# Reading a minibinder's interface through its side chains

The starting design is a 67-residue helical minibinder modelled against the hemolymph lipopolysaccharide-binding protein of the bee Dufourea novaeangliae.

Target: MICSCEPGTRRIPVRDDYLFTPDIGSHKFHMKPTTWNNARRTCSEEGGHLAIVNSKAEAQVLTKIFDQAGPVIGAAFPDEAFLGIHDLYMEGDWVTILGDPLAKTGYSWWSEKWGGQPDNGGGVQNCGAILKDGKLDDVQCEANFPFFCELPLVNYI

Starting binder: SEEERQRRLKEEALREILEKATPEEREEIEEIREYIDEFPTLYDLQFVIDKLFPNLDTREIFKRLLQ

Predicted starting complex, target first:
């Protein structure tokens, strides 16, 4: 059921399986792991895109959802989830799936784990993920991870 | 089946990787082998190996097996 509560200011989610957080956005965690491109396509089919984190507050929304989910089975690492960032076009040049530089999102805090990220391990880690602590990691796009989708915000008339 | 093919590829990769590993790395890699069926594809194993063992030269092994 879709609820239209207040035109012109905040979007009410078109899907009742997304969590709406005022001033942050609407997000869904997909617990079943898949590849980055399958994840991208799934989010697009749901009317949104792979999540793009714009603040620490948004990262905390995602990590809370991640912590409250059950165990992830069938992922390369169960404590990482795909986001809508990558450096597929040029190594080291991180961009969002919407075409903006990562530096312009307001959140580009890479993990210190495993000697510091992004490390481009093996030369093939060109997709981005969020760890359970909210920091970013570069991961292999062809590996299987759970993922976050985000719906766009639009004003109702 | 594709699951059996992926398992064989993962087992072959681990065998070759163990030949290059130090004694300390070998112990850690044997622990990964215990969970081999939790990695759906060779790509998943590659990611784990590349993250946990960045100084182990596995690039040729995975390049050949992922062809």
């Amino acid at each position: 059921m879709i609820c239209s509560c207040e035109p012109g200011t905040r979007r009410i989610p078109v899907r009742d399986d997304y969590l709406f957080t005022p001033d942050i956005g609407s997000h869904k965690f997909h617990m079943k792991p898949t590849t980055w491109n399958n994840a991208r396509r799934t989010c697009s089919e749901e009317g949104g895109h792979l999540a793009i984190v714009n603040s620490k507050a948004e990262a905390q929304v995602l990590t809370k959802i991640f912590d409250q989910a059950g165990p992830v089975i069938g992922a390369a690492f169960p404590d990482e989830a795909f986001l809508g960032i990558h450096d597929l076009y040029m190594e080291g040049d991180w961009v969002t799936i919407l075409g903006d530089p990562l530096a312009k999102t307001g959140y580009s805090w890479w993990s210190e784990k495993w000697g510091g990220q992004p490390d481009n391990g093996g030369g093939v880690q060109n997709c981005g993920a969020i760890l359970k602590d909210g920091k970013l990691d570069d991961v292999q796009c062809e590996a299987n991870f759970p993922f976050f989708c985000e719906l766009p915000l639009v004003n109702y008339i | 089946s594709e699951e059996e093919r992926q398992r064989r590829l993962k087992e072959e990769a681990l065998r070759e990787i163990l030949e290059k590993a130090t004694p300390e790395e070998r112990e850690e890699i044997e622990e990964i082998r215990e969970y081999i069926d939790e990695f759906p594809t060779l790509y998943d194993l590659q990611f784990v190996i590349d993250k946990l063992f960045p100084n182990l030269d596995t690039r040729e092994i995975f390049k050949r097996l992922l062809q």

The binder lays its third helix across a site made mostly of target loops. Its F47 sits among the target's A76, F77, Q125, V139, Q140 and F145, while its K51 reaches the acidic D119, D137 and D138. Binder D44 hydrogen-bonds to target N144.

All structures and binding outcomes here are computed, not measured. Each candidate is built on and compared with the baseline, the best design up to that point.

## 1. P40L and F47V

With P40L and F47V, does the binder still hold onto the target as well? No, its predicted hold is far weaker. Binder P40 rested against target G74 and F47 filled a largely hydrophobic pocket, but the candidate finds no reliable placement. Valine may leave that pocket underfilled, though the paired swaps cloud the cause.

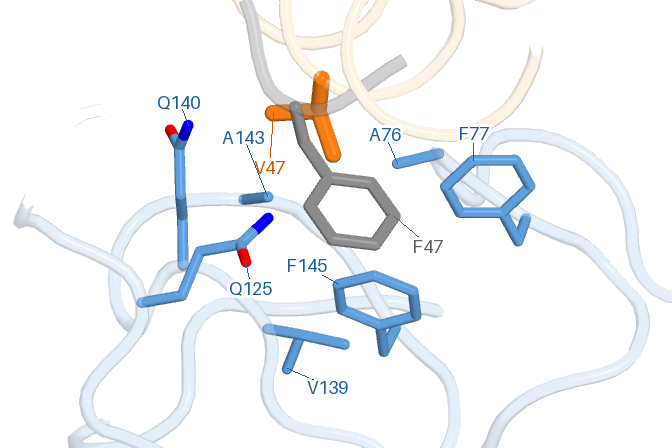
F47V near target A76, F77 and F145, with the old side chain gray, the new one orange and target residues blue. Dashes in these pictures mark polar contacts in a single prediction; the discussion ignores those that don't recur across predictions.

## 2. P40A

Should P40A go into affinity maturation? It is optional, as predicted binding hardly changes. The binder's loop gives up target G74 and only grazes N144, and its D44 loses target A143. Meanwhile, binder Y35 gains backbone hydrogen bonds at target A75 and A76, which may compensate. The baseline keeps proline.

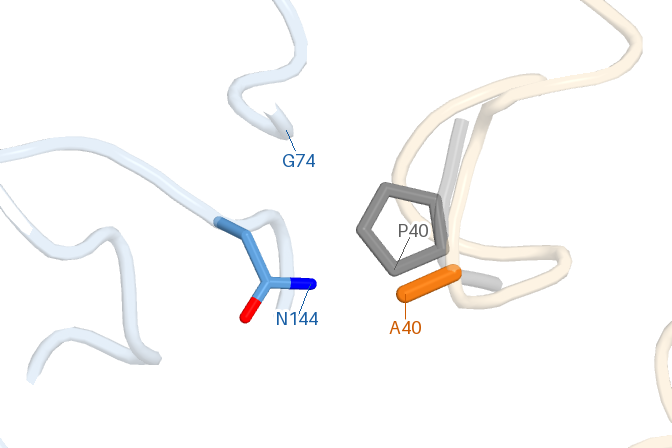
P40A beside target G74 and N144.

## 3. F47W

How does F47W affect recognition of the target? Predicted recognition suffers badly. The snug packing of binder F47 gives way to an uncertain binding position. Tryptophan is also aromatic, but its fused rings are probably too bulky for this pocket.

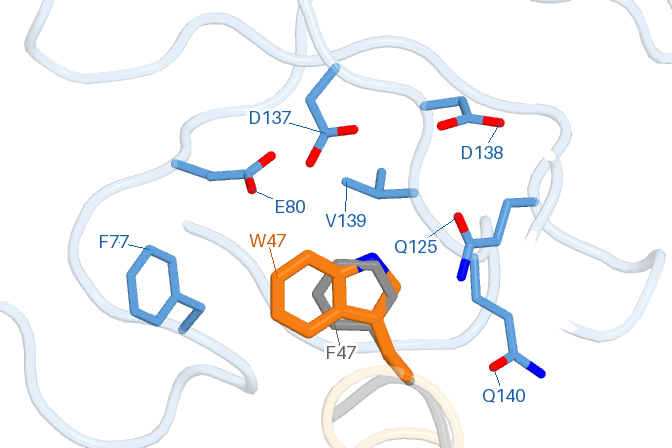
F47W with target F77, Q125, V139 and Q140.

## 4. P54K

Were the binder to carry P54K, how would it fare? It is predicted to do better, and it becomes the baseline. The loop proline had no lasting target contact. Lysine lies against target W114 and D119, hydrogen-bonds to the W114 backbone and forms a salt bridge with D119. A long, positive side chain seems well matched to this aromatic and acidic edge.

Elsewhere, the backbone of binder F47 gains a hydrogen bond to target Q140, while binder V48 slips off target A76.

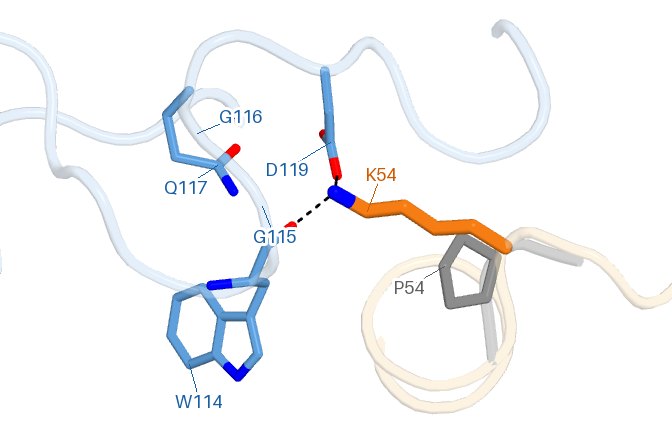
P54K alongside target W114 and D119.

## 5. F47L

Does F47L leave affinity intact? No, predicted affinity drops sharply. Binder F47 was nestled against target A76, Q125, V139, Q140 and F145, and with leucine no convincing complex emerges. Hydrophobicity alone seems insufficient, perhaps because a branched side chain cannot reproduce a ring's flat face.

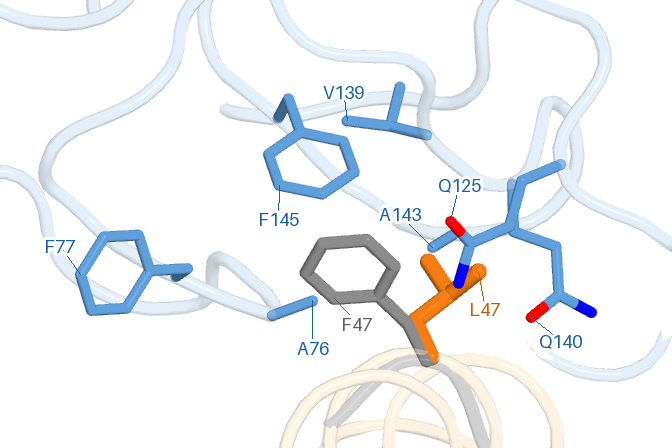
F47L overlaid on the earlier design's pose, near target A76, V139 and F145.

## 6. D50N

Does the D50N candidate hold on as well as the baseline? Yes, it is predicted to hold even better, and the swap is kept. Like aspartate, asparagine at binder position 50 rests on target G121 and G122. Binder V48, K51 and L52 gain packing on target A76, D119 and F77 respectively, while F47 loses A76.

The swap preserves size but removes a negative charge, which may ease repulsion near the target's acidic patch.

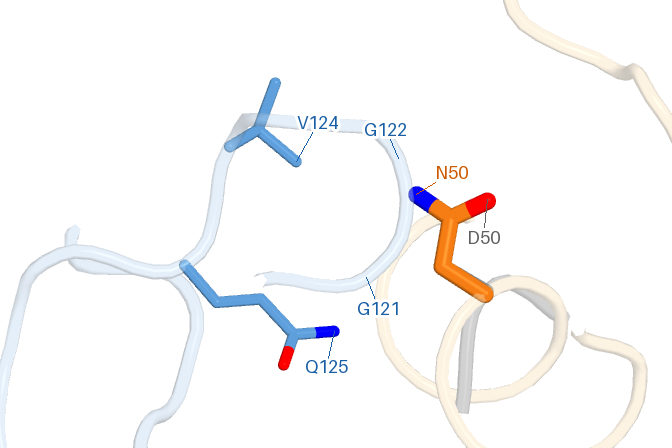
D50N next to target G121 and G122.

## 7. F47I

Does F47I belong in affinity maturation? No, it is predicted to undermine binding severely. The binder's ring reached from target F77 to F145, whereas the isoleucine candidate cannot be docked with confidence. This smaller, branched side chain probably fills the space poorly.

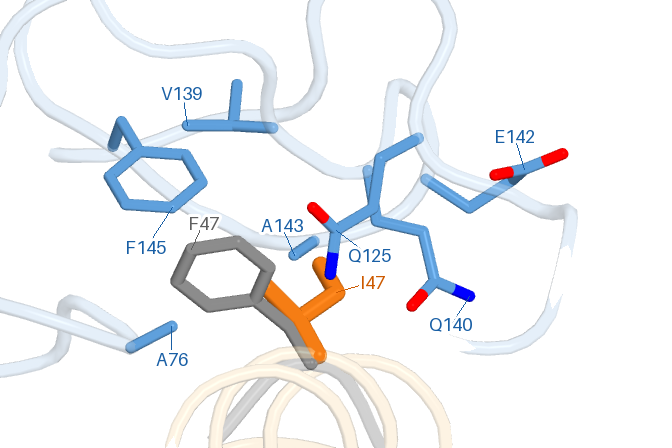
F47I superimposed on the earlier design's pose, near target V139, Q140 and F145.

## 8. Q46E

What does Q46E do to recognition? In the prediction it looks essentially the same, so the baseline stands. At binder position 46, both glutamine and glutamate lie against target Q140 and hydrogen-bond to it. They have similar reach and both accept hydrogen bonds, which may be all this spot asks.

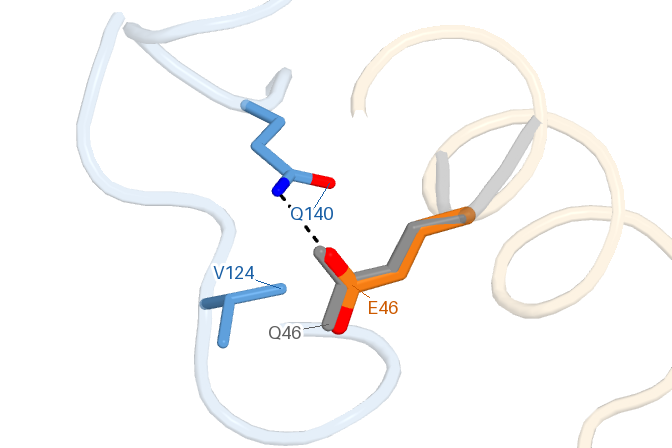
Q46E with target V124 and Q140.

## 9. I32L and F39L

How would a binder with I32L and F39L compare with the baseline? It is predicted to bind better, and both swaps carry forward. Position 32, in the binder's second helix, makes no steady target contact either way. In the following loop, F39 only brushed target A75 and A76, whereas leucine settles onto A76.

Binder Y35 now hydrogen-bonds to the target's A76 backbone, and F47 regains A76. Binder N50 loses target G122 but bonds to the G121 backbone. The binder may seat more closely, although neither swap can be credited alone.

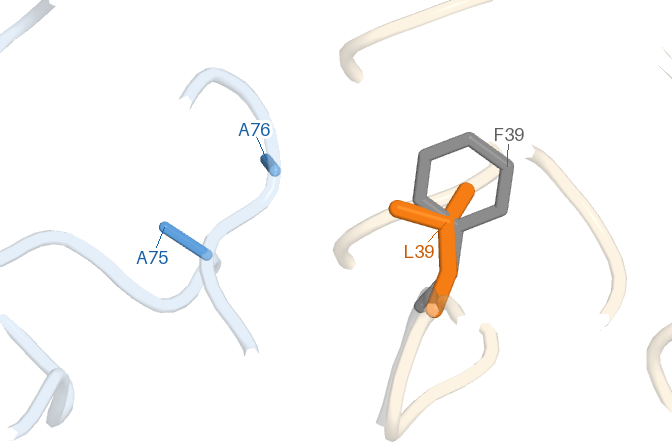
F39L beside target A75 and A76.

## 10. D44A

Is affinity preserved with D44A? No, predicted affinity falls steeply. Binder D44 packed against target A76, A143 and N144, hydrogen-bonding to both the side chain and backbone of N144. Alanine keeps only the A76 contact. Binder V48 also loses target A76, while N50 regains G122. The missing carboxylate probably served as a polar anchor for the start of the helix.

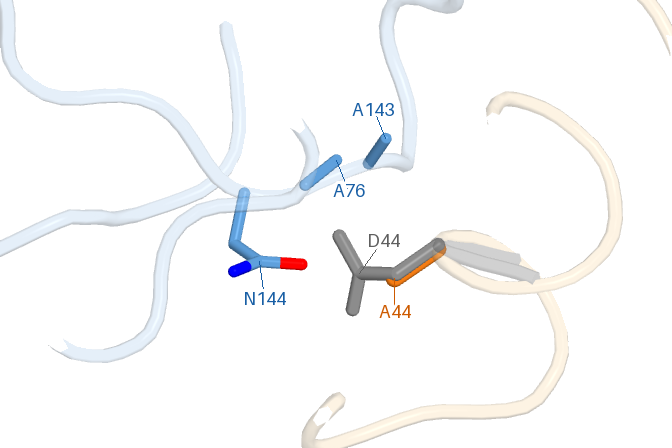
D44A with target A76, A143 and N144.

## 11. F47K and R59S

With F47K and R59S, is the binder's grip as good as before? No, it is predicted to be much poorer. No dependable pose remains in place of the F47 packing and the hydrogen bond from R59, in the binder's fourth helix, to the target's G122 backbone. Burying a charge in the pocket is plausibly costly, but the effect of R59S cannot be separated out.

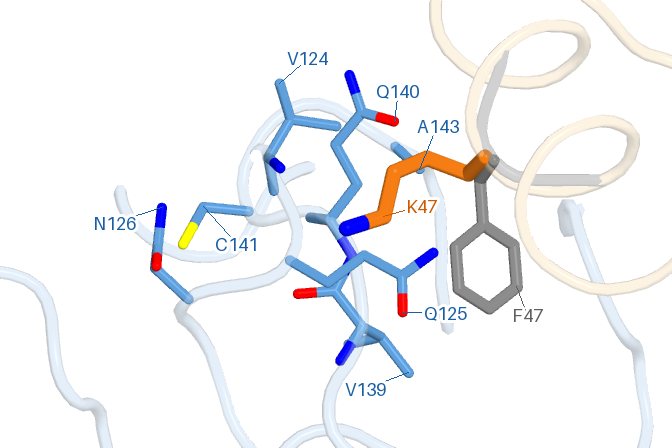
F47K placed on the earlier design's pose, near target Q125, V139 and Q140.

## 12. K51L

Should K51L be taken into affinity maturation? No, predicted binding is far worse, and the binder's position becomes uncertain. Binder K51 ran past target F77 and W114, hydrogen-bonded to Q117, Q125 and the D138 backbone, and formed salt bridges with D119, D137 and D138. Leucine can mimic some of lysine's hydrocarbon stem but none of its charged tip, probably leaving those acids without a partner.

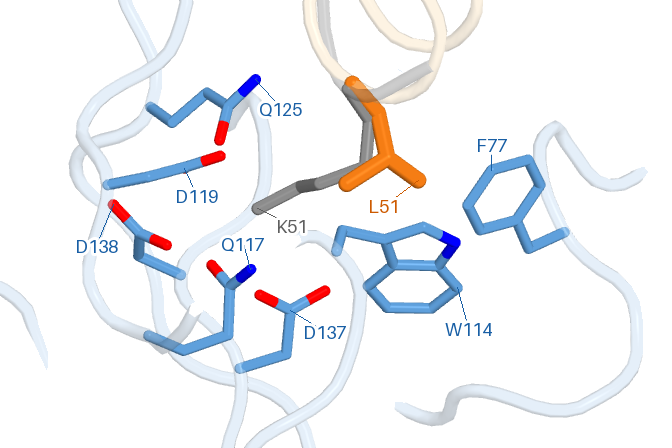
K51L overlaid on the earlier design's pose, near target D119, D137 and D138.

## 13. V48F and L52R

How well is the target recognised with V48F and L52R? Far less well, by prediction. At binder position 48, valine touched target A76 and F77, but phenylalanine keeps only F77. At 52, leucine covered target F77 and W114, while arginine finds no stable contact. Modest hydrophobic side chains seem to suit this surface, though either swap could account for the loss.

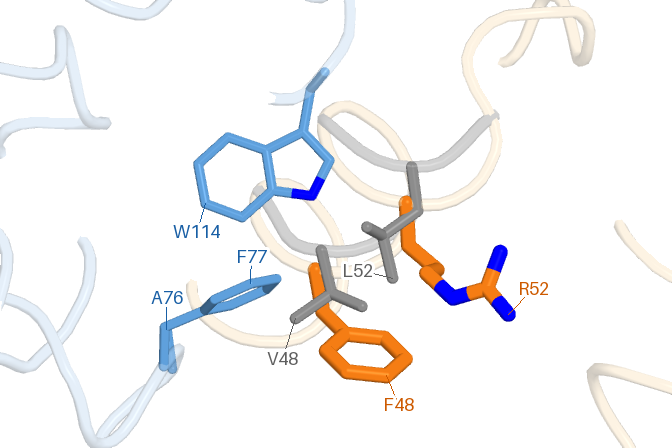
V48F and L52R with target A76, F77 and W114.

## 14. D44H and N50Q

Were the binder to carry D44H and N50Q, how would it do? It is predicted to do far worse, with no trustworthy pose. Binder D44 had hydrogen-bonded to target N144, and N50 to the G121 backbone. Histidine changes the shape and charge of one, and glutamine lengthens the other. The D44A result makes position 44 a suspect without proving it.

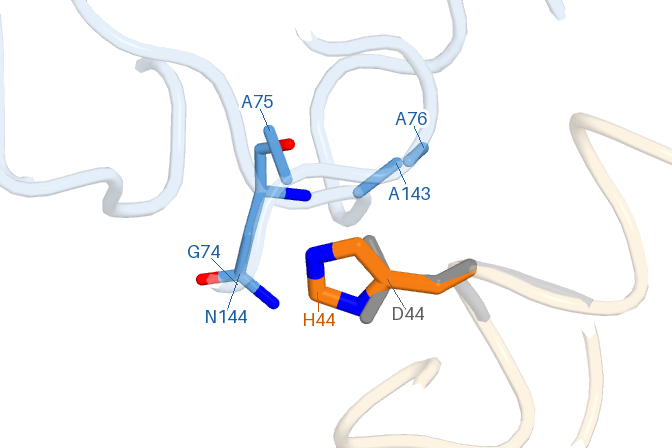
D44H superimposed on the earlier design's pose, near target A76, A143 and N144.

## 15. F47H

Does F47H maintain affinity? No, predicted affinity drops, though less than with the other swaps at this position. The binder's histidine retains phenylalanine's packing partners, adds target A143, and makes new hydrogen bonds to Q125 and the Q140 backbone.

The contacts alone do not explain the decline. A flat ring may preserve the fit, while a polar one pays more to shed its water.

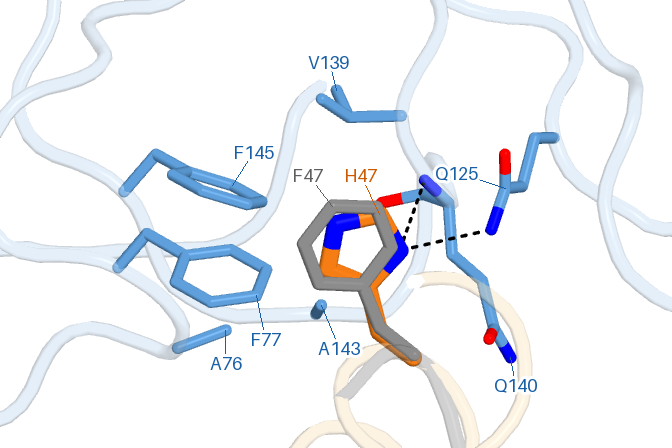
F47H among target F77, Q125, Q140 and F145.

## 16. F47L on the updated baseline

Does F47L hold onto the target now that the baseline includes D50N, I32L and F39L? No, its predicted hold is again far weaker, and the complex cannot be placed reliably. Those gains apparently cannot replace the binder ring's packing against target F77, V139 and F145.

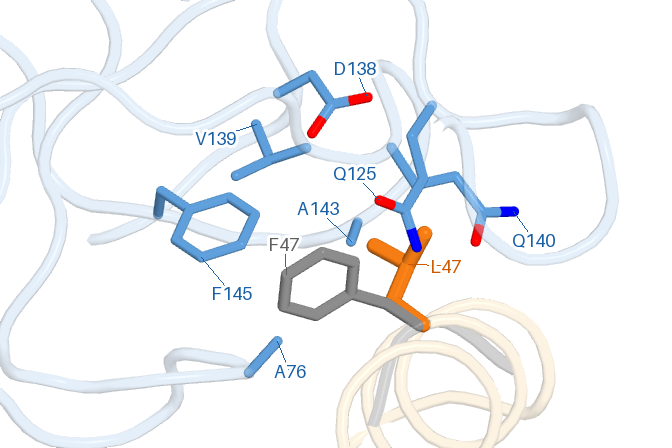
F47L laid onto the earlier design's pose, near target Q125, V139 and F145.

## 17. N50I

Is N50I one for affinity maturation? No, it is predicted to weaken binding. The binder's isoleucine still touches target G121 but cannot hydrogen-bond to its backbone. Binder K51 and K54 lose packing on target D119, and V48 loses A76, although the Y43 backbone gains a bond to target Q140. The exposed glycine loop seems to prefer a small, neutral, polar neighbour.

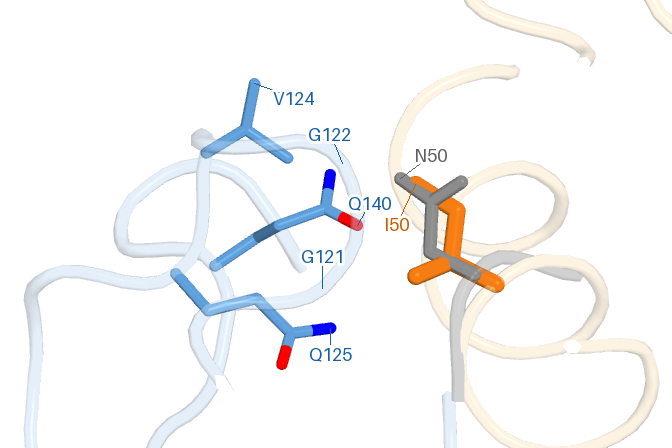
N50I beside target G121 and G122.

## 18. Y35L and F47I

What happens to recognition with Y35L and F47I? Predicted recognition deteriorates greatly, with no credible pose. The swaps remove the hydroxyl that lets binder Y35 bond to the target's A76 backbone, along with the ring in the pocket. F47I was already very damaging alone, so this says little about Y35.

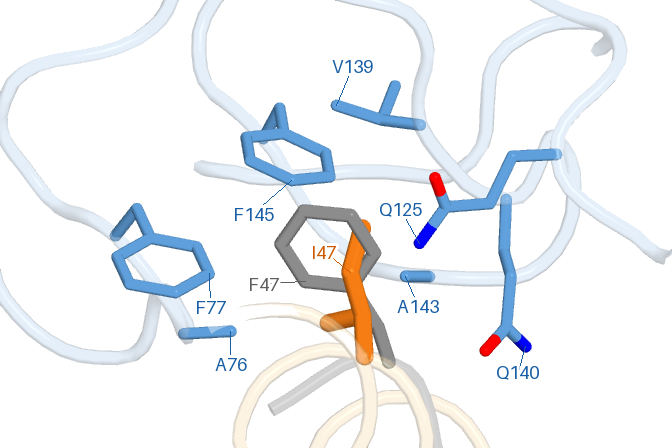
F47I with target A76, F77, V139 and F145.

## 19. P40V

How would the binder fare with P40V? It is predicted to be on par with the baseline, which stays unchanged. The binder's valine keeps proline's contact with target G74 but loses N144, and binder D44 loses target A143. As with alanine, these peripheral contacts seem to matter little.

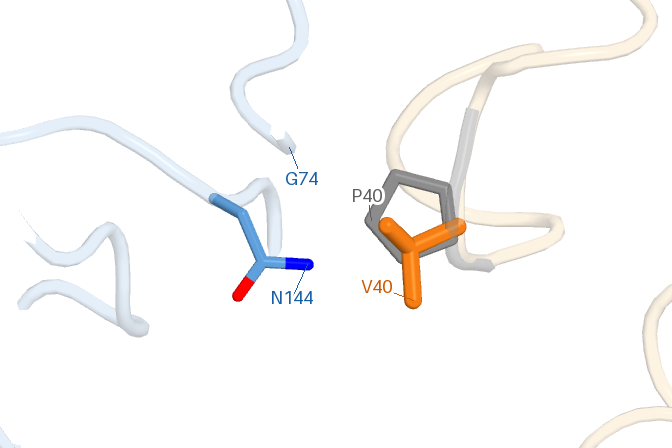
P40V near target G74 and N144.

## What this target wants from a binder

The best design is candidate 9, carrying I32L, F39L, D50N and P54K. It is predicted to bind far better than the start, with a confidently modelled interface.

Final binder: SEEERQRRLKEEALREILEKATPEEREEIEELREYIDELPTLYDLQFVINKLFKNLDTREIFKRLLQ

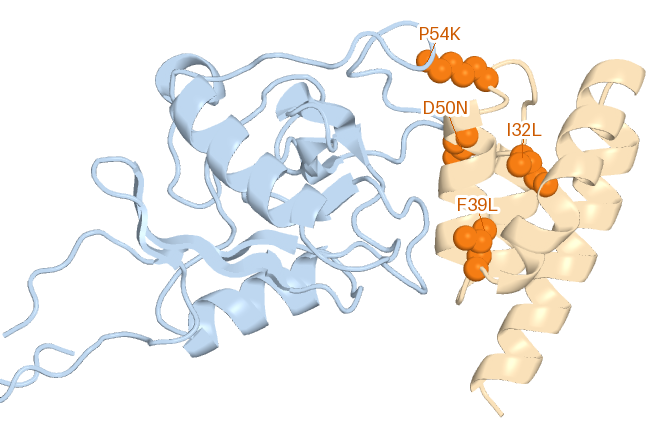
The final complex, with the target pale blue, the binder pale orange and side chains that differ from the start as orange spheres.

The predictions favor a core built on the binder's third helix: phenylalanine at 47 for the pocket around target F77, V139 and F145, lysine at 51 for the acidic cluster, and aspartate at 44 for target N144.

Around that core, they favor lysine at binder position 54, against target W114 and D119, and a small neutral amide at 50, beside target G121. Valine at 48 with leucine at 52, and leucines at 32 and 39, are supported only as pairs. Binder position 40 tolerates proline, alanine or valine, and 46 accepts glutamine or glutamate.

For predicted binding, the swaps to avoid are aliphatic, oversized or polar replacements for F47, hydrophobic ones at 50 or 51, and any that strip away the D44 carboxylate.